Charge and Grease at One Site: A Two-Helix Minibinder Against an HxlR-like Protein

The site chosen on this target poses a mixed chemical problem. Its apolar surface, formed by Y36, L40, P48 and A52, rewards burial of greasy side chains, yet it is interrupted by charge: R35, K49, R68 and K70 are basic, while E41 and D71 are acidic. N37 and Q38 add polar groups that lose water when covered and need something in return. A binder therefore has to be greasy and polar in the right places, within a few residues of each other.

The target was an archaeal HxlR-like helix-turn-helix protein, and the sequence used may be one domain of it. Proteins of this family are typically DNA-binding transcription regulators. Everything reported here was computed: no binder was made or tested in the laboratory, and the structures and effects on binding are predictions.

Target sequence: MNNPSSCAAQDALSLVSKKWLLLALNSIAVYGTSRYNQLLERLSPISPKGLADVLKLMEDNGLIYKSRNKDSVGYAITSKGSDLDKAALPLLKWSRPFCKDEECSLAVEIDGQLSKSHISK

The starting design was a minibinder of 68 residues that met the target mainly through two helices.

Starting design: SNLSEEEKEEIREMGRDDFLDEMAMLEAIREEYAQQPGGEEAVRAVEQMMKENERGYELFLRKLEAAQ

The two are predicted to dock like this:
Amino acid sequence: MNNPSSCAAQDALSLVSKKWLLLALNSIAVYGTSRYNQLLERLSPISPKGLADVLKLMEDNGLIYKSRNKDSVGYAITSKGSDLDKAALPLLKWSRPFCKDEECSLAVEIDGQLSKSHISK
Amino acid sequence: SNLSEEEKEEIREMGRDDFLDEMAMLEAIREEYAQQPGGEEAVRAVEQMMKENERGYELFLRKLEAAQ
């Protein structure tokens, strides 16, 4: 708890300000349960540590959880994470024109028109 | 991007565990299908998934090496 008057909006803004968090969350929302190595490939410019840090932050804040059953292993989105992803879609769409290079190639499902994306399955 | 040796080892284990956990699951599934009559197509599908898992792990290793 940061202070006695902690604000939910302040907490939410601190989360969405983390580099890669919204893009990683959206990747899990779009593709479903996703393993670390799959996310690393989809978010191509992200470093291994950058992805590890974002995944831990999302887990700690209840946006995703790690599924470990025998039929499915990976990070799955929670209802709270899904709500955040949906709330962030307009922002992600707005931000697309500022992207240069492939570091923003994740936004395929958001646009529906990402003809130059090289997103792996 | 320069990682300490300890950070690099933690990340290496994360990518390795991801690869090994998936491979163990796929090998168990492959063995199950291999024991079934007519399971050859399913075995080939699982083997393709295993190759994709290996490719993902190779990418991880290259990215970790580049993050020195």

In its modelled complex, helix 1 of the binder placed I11 against the target's P48 and K49, M14 against Y36 and A52, and D18 and E22 beside R35. Helix 2 placed F60 on Y36 and L40, and R55 beside E41. Each round below changed the best design so far, and a mutation was carried forward only if it was predicted to improve on that design.

The first round made the mutation Y57F in helix 2 of the binder. It was predicted to be strongly deleterious. Y57 had made only marginal contact with the target's N37, and the model of the variant did not settle on a reliable docking. The mutation removes just a hydroxyl group, so that group probably mattered, but the contacts do not show how. Y57 was kept.

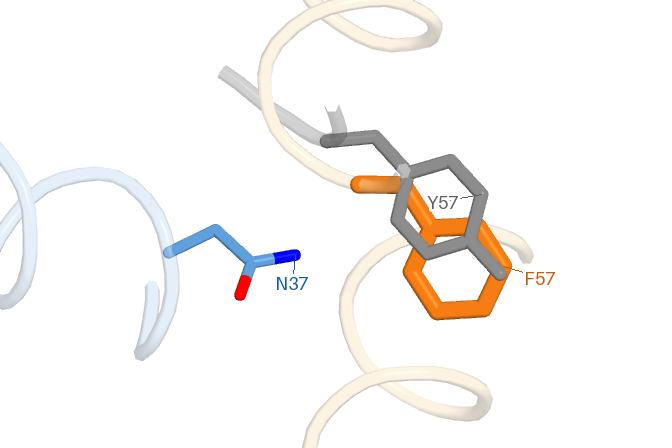
Y57F in close-up, with the old side chain in gray, the new one in orange and the target's N37 in blue. The close-ups each come from a single predicted structure, whose polar contacts are dashed; the description keeps to bonds found in a majority of the models.

The second round put a lysine at the same place, Y57K. This too was predicted to be strongly deleterious, again without a trustworthy docked model. Lysine, like phenylalanine, lacks the tyrosine's phenolic hydroxyl, which is consistent with the inference above, though the slight contact with N37 leaves the size of the loss unexplained.

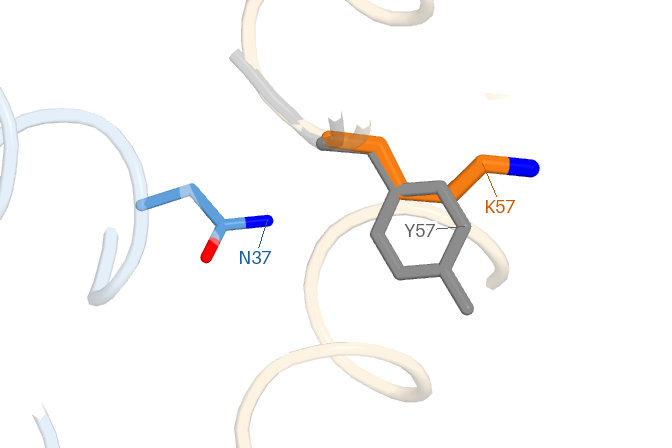
Y57K laid onto the earlier design's pose, with the target's N37.

The next round combined F19E in helix 1 with G56K in helix 2. The pair was predicted to be strongly deleterious. Both original residues had only grazed the target's N37, and no dependable pose emerged for the variant. One mutation replaces an aromatic ring with a negative charge and the other adds a long, positively charged chain to a glycine. Either might have done the harm, and this round cannot separate them.

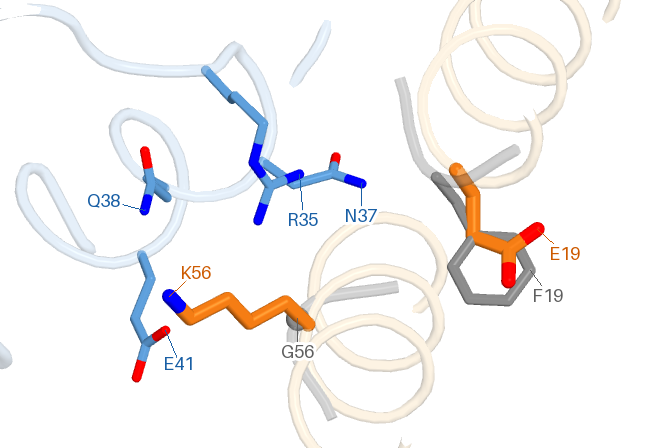
F19E and G56K laid onto the earlier design's pose, with the target's R35, N37, Q38 and E41.

D18A, in helix 1, came next, and its predicted effect was strongly deleterious. D18 had been among the busiest residues of the interface: it formed a salt bridge with the target's R35, and its side chain hydrogen-bonded to N37 and to the backbone of Y36. Alanine can do none of this, which probably explains why confidence in the docking was lost.

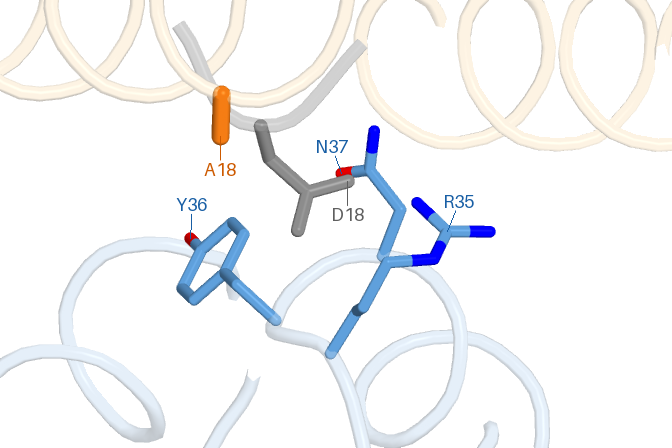
D18A laid onto the earlier design's pose, with the target's R35, Y36 and N37.

One turn further along helix 1, the mutation E22K reversed a charge. The prediction was again strongly deleterious. E22 had packed on the target's R35 and formed a salt bridge with it. A lysine there would set positive against positive, and the likely repulsion fits the failure to find a convincing pose.

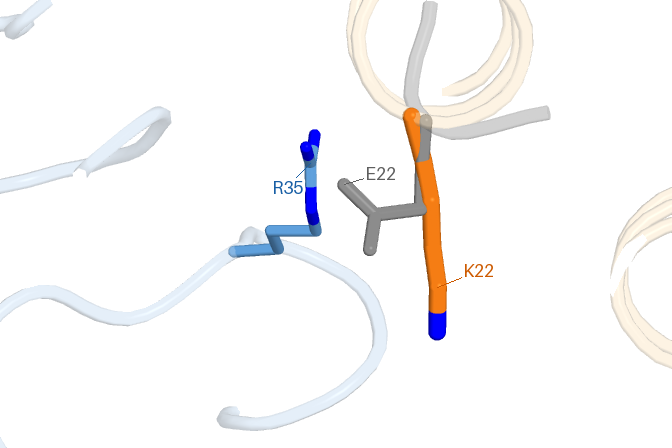
E22K in close-up, with the target's R35.

The round after that tested L3I, in the loop that precedes helix 1. It was predicted to be neutral. Leucine and isoleucine are equally greasy and nearly equal in size, and both packed on the target's K49. The model also gained a hydrogen bond from the binder's K63 to the backbone of I46, with no visible benefit. L3 stayed in the best design so far.

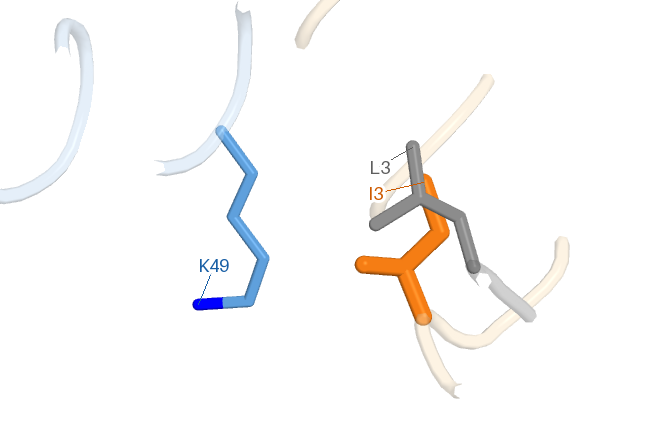
L3I in close-up, with the target's K49.

K63Q, near the end of helix 2, followed. Its predicted effect was strongly deleterious. K63 had hydrogen-bonded to the backbone of the target's L40 and S44 while its chain lay against L40 and P48. Glutamine is shorter and uncharged, so it may not have replaced this combination, and its complex could not be modelled with confidence.

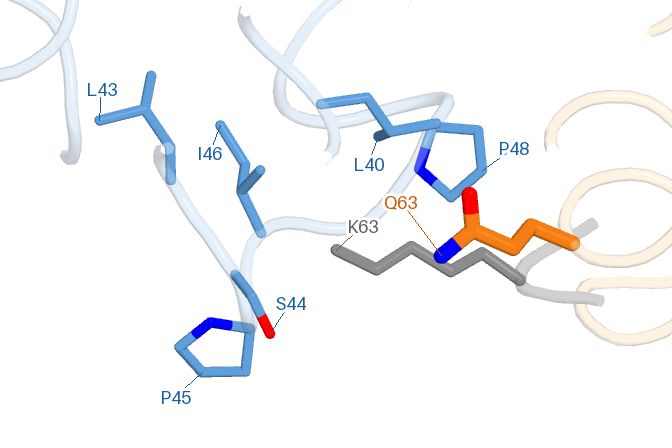
K63Q in close-up, with the target's L40, L43, S44, P45, I46 and P48.

The following round paired I11L with E13Q, both in helix 1. Together they were predicted to be beneficial, and both were carried forward. L11 packed on the target's P48 and K49 just as I11 had, and position 13 had no steady contact with the target before or after. The listed contacts therefore do not account for the gain, nor can it be assigned to one mutation. Elsewhere, K63 gained a hydrogen bond to the backbone of I46, and D18 lost its packing on Y36.

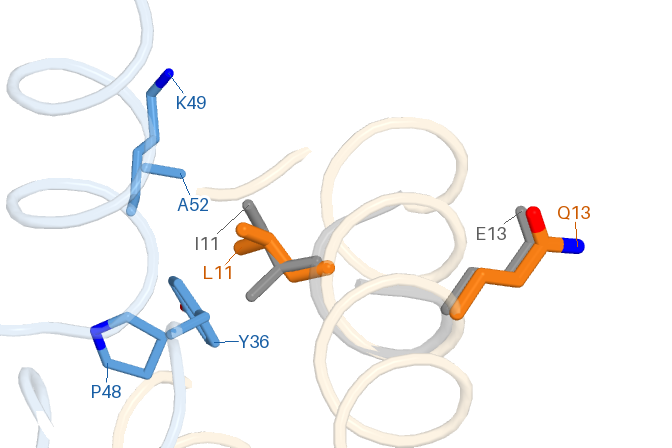
I11L and E13Q in close-up, with the target's Y36, P48, K49 and A52.

With L11 and Q13 in place, G15I was made in the middle of helix 1. It was predicted to be strongly deleterious. G15 had offered the target's N37 a hydrogen bond from its own backbone. The bulky side chain of isoleucine probably crowded this close approach, and the model no longer gave a credible complex.

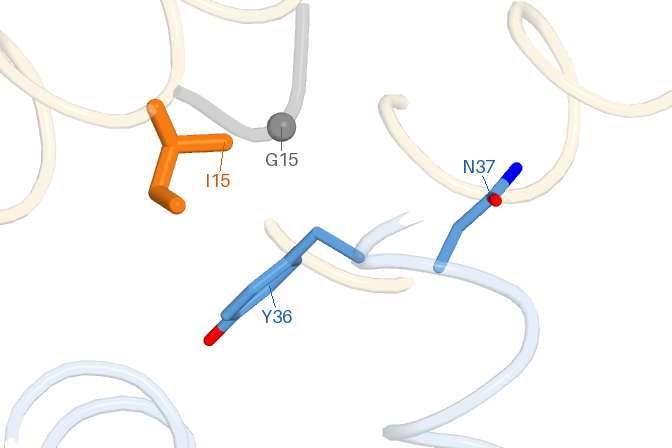
G15I in close-up, with the target's Y36 and N37.

M25L, toward the end of helix 1, was the next mutation. It was predicted to be beneficial and was carried forward. M25 had packed on the target's D71, whereas L25 packed on K70 and S72. Leucine is a stiffer greasy side chain than methionine and may lose less freedom on binding, although the contacts alone do not prove this.

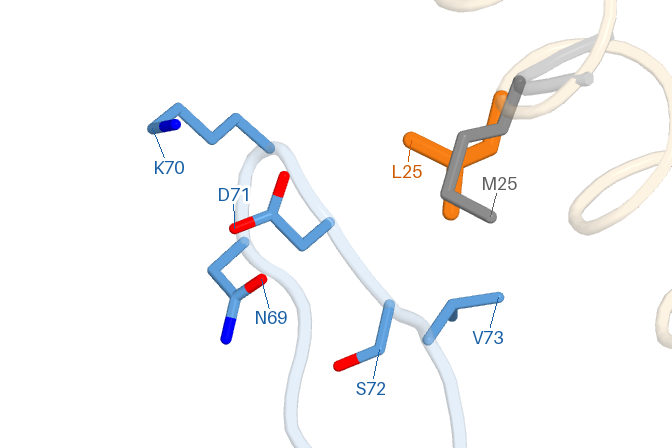
M25L in close-up, with the target's N69, K70, D71, S72 and V73.

A further round tested I29T, one turn beyond the new L25. Its predicted effect was neutral. I29 had only brushed the target's K70, and T29 made no steady contact at all. With so little at stake, exchanging a greasy side chain for a small polar one would be expected to change little. I29 remained.

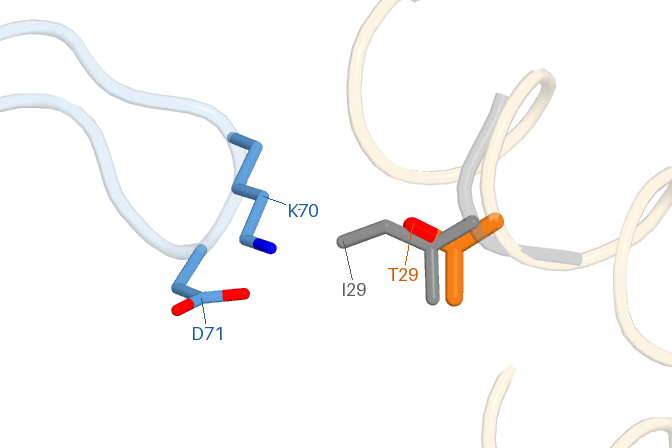
I29T in close-up, with the target's K70 and D71.

Helix 2 was then changed by G56L. The mutation was predicted to be beneficial and was carried forward. G56 had scarcely met the target's N37, while L56 packed on N37, Q38 and E41, so added greasy surface is the likely source of the gain. It outweighed some apparent costs: E22 lost its salt bridge with R35, K63 lost its hydrogen bonds to the backbone of L40 and I46, and the binder's E52 came near the target's E41, a like charge.

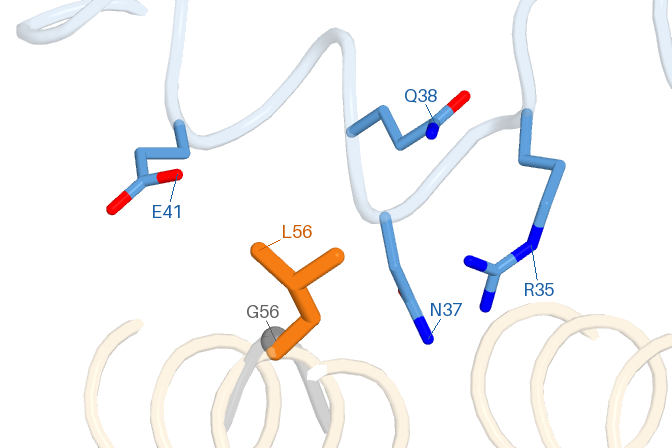
G56L in close-up, with the target's R35, N37, Q38 and E41.

Position 18 was revisited with D18Q, which was predicted to be strongly deleterious. Glutamine kept packing on the target's Y36 but lost the salt bridge with R35 and the hydrogen bonds. The pose shifted: L3 and L11 left K49, M14 exchanged Y36 for K49, and E22 turned to Y36. Glutamine is polar but carries no charge, so the missing negative charge is the probable cause.

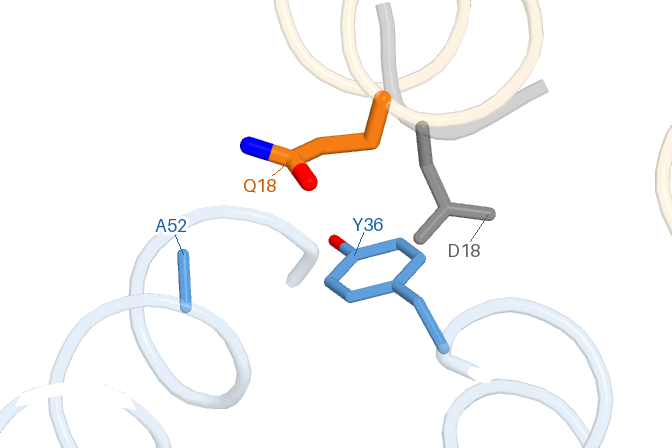
D18Q, with the old binder laid onto the new pose and the target's Y36 and A52.

Another round combined L11I and L56G, returning both positions to their starting residues. The prediction was strongly deleterious. I11 still packed on the target's P48 and K49, but G56 was back to a marginal contact with N37. Losing the leucine at 56 probably contributed, since G56L had helped on its own; the share due to position 11 remains unknown. The salt bridge from E22 to R35 returned without rescuing the design.

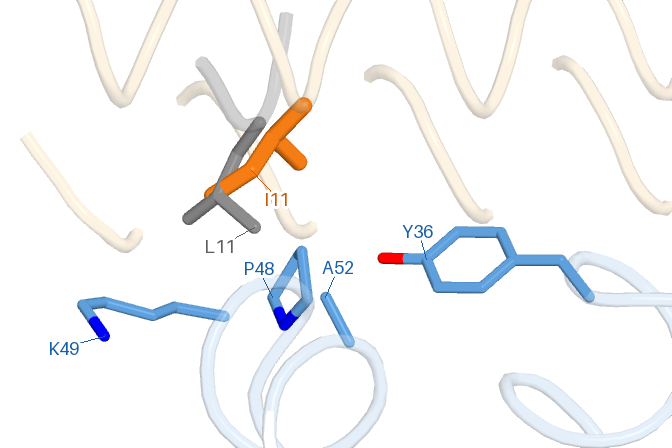
L11I in close-up, with the target's Y36, P48, K49 and A52.

D18W placed a large aromatic side chain in helix 1. It was predicted to be strongly deleterious. W18 packed on the target's Y36 and A52, but the binder adopted a different pose, and the salt bridge with R35 was gone along with the hydrogen bonds. Greasy contact evidently did not make up for the lost charge in this model.

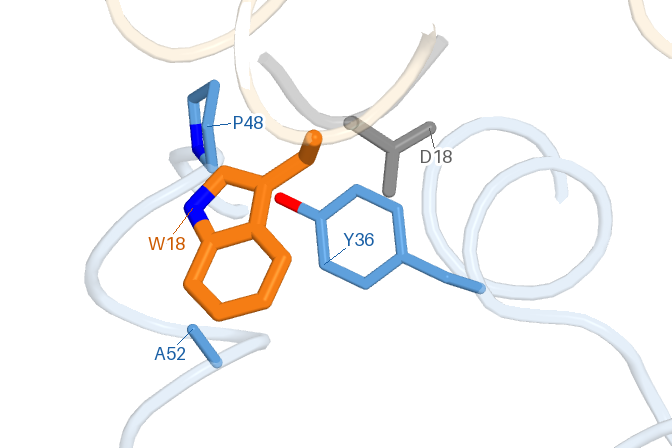
D18W, with the old binder laid onto the new pose and the target's Y36, P48 and A52.

D18Q was then tried again, now together with E52R in helix 2. The pair was predicted to be strongly deleterious. E52R removed the acid lying near the target's E41 and put a positive charge in its place, which might have been expected to help. No reliable pose resulted, however, and because D18Q was harmful alone, this round says little about E52R.

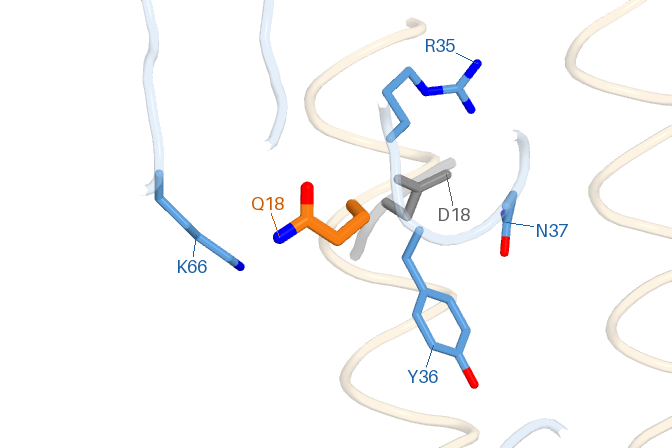
D18Q laid onto the earlier design's pose, with the target's R35, Y36, N37 and K66.

N53L, also in helix 2, was predicted to be strongly deleterious. N53 had hydrogen-bonded to the target's R35. The side chain of leucine cannot form such a bond and would set a greasy group beside a charged one, a likely reason that confidence in the complex disappeared.

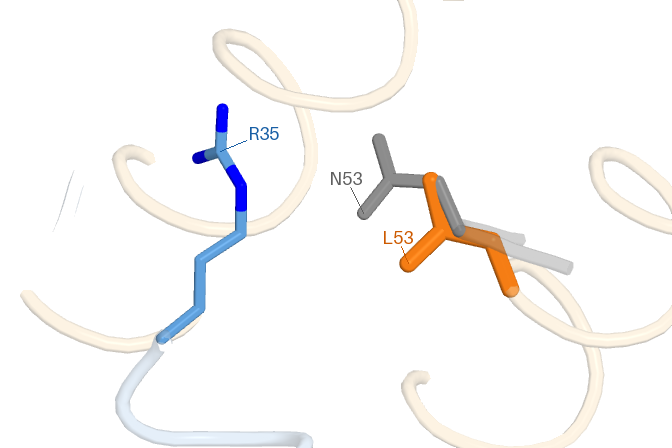
N53L in close-up, with the target's R35.

In helix 1, M14Q was predicted to be neutral. M14 had packed on the target's Y36 and A52. Q14 kept Y36, lost A52 and gained a hydrogen bond to Y75, so a polar contact may have paid for the greasy one. M14 was retained.

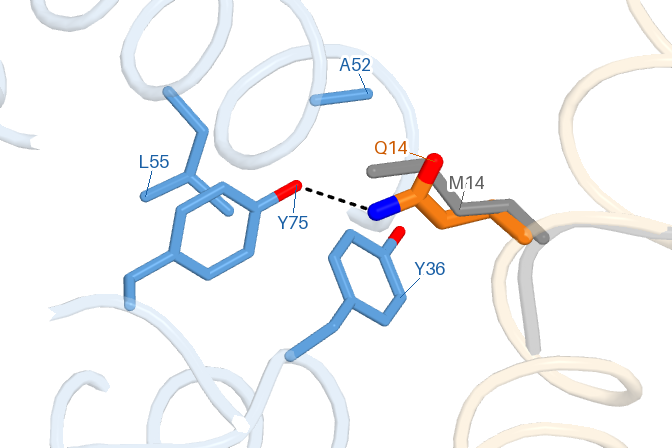
M14Q in close-up, with the target's Y36, A52, L55 and Y75.

F60Y, in helix 2, was predicted to be strongly deleterious. Y60 held the contacts of F60 with the target's Y36 and L40 and even added N37, so the contacts do not explain the loss. One possibility is that the extra hydroxyl was poorly accommodated on a largely apolar patch.

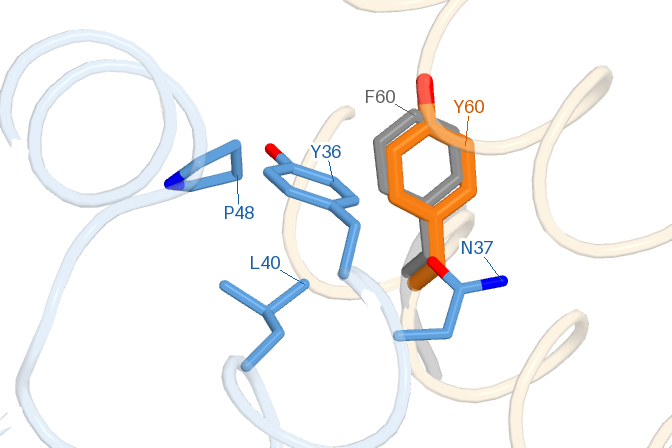
F60Y in close-up, with the target's Y36, N37, L40 and P48.

The best design overall was therefore the one carrying I11L, E13Q, M25L and G56L. It was predicted to be far better than the starting design, with a confidently modelled interface. That model also showed a salt bridge between the binder's D21 and the target's R68 that was not among the starting contacts.

Final design: SNLSEEEKEELRQMGRDDFLDEMALLEAIREEYAQQPGGEEAVRAVEQMMKENERLYELFLRKLEAAQ

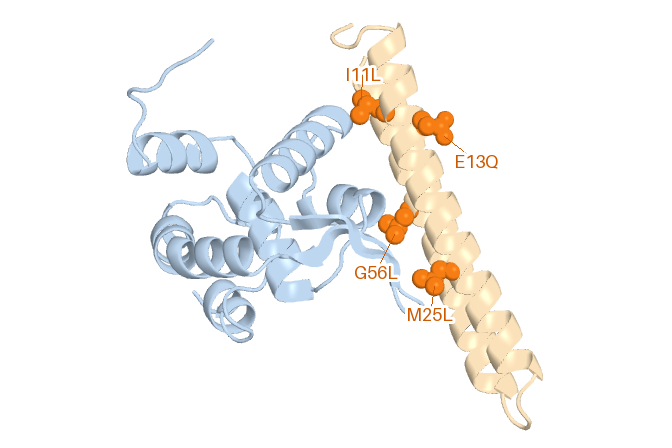
The whole final complex, with the target in pale blue, the binder in pale orange and the side chains that differ from the start as orange spheres.

Taken together, the predictions favor a binder that answers the target's R35 with acid and amide groups and covers the neighboring surface with well-placed greasy ones. Position 18 calls for aspartate: alanine, glutamine and tryptophan all failed there, and what they share is the loss of its negative charge. Position 22 should not be made basic, and position 53 favors asparagine over leucine. Position 15 is best left as glycine, where the backbone meets N37.

Among the greasy positions, leucine is favored at 25 and 56, and phenylalanine at 60, where even one added hydroxyl was costly. Leucine at 11 belongs to the best design, but its own contribution was never separated from that of E13Q. Positions 3, 14 and 29 tolerated the single replacements tried. Lysine at 63 and tyrosine at 57 are worth keeping, though the reasons are less certain: the hydrogen bonds of K63 came and went between models, and Y57 hardly met the target. What the predictions advise against is trading the charge at 18 for grease, or judging a mutation by its number of contacts alone.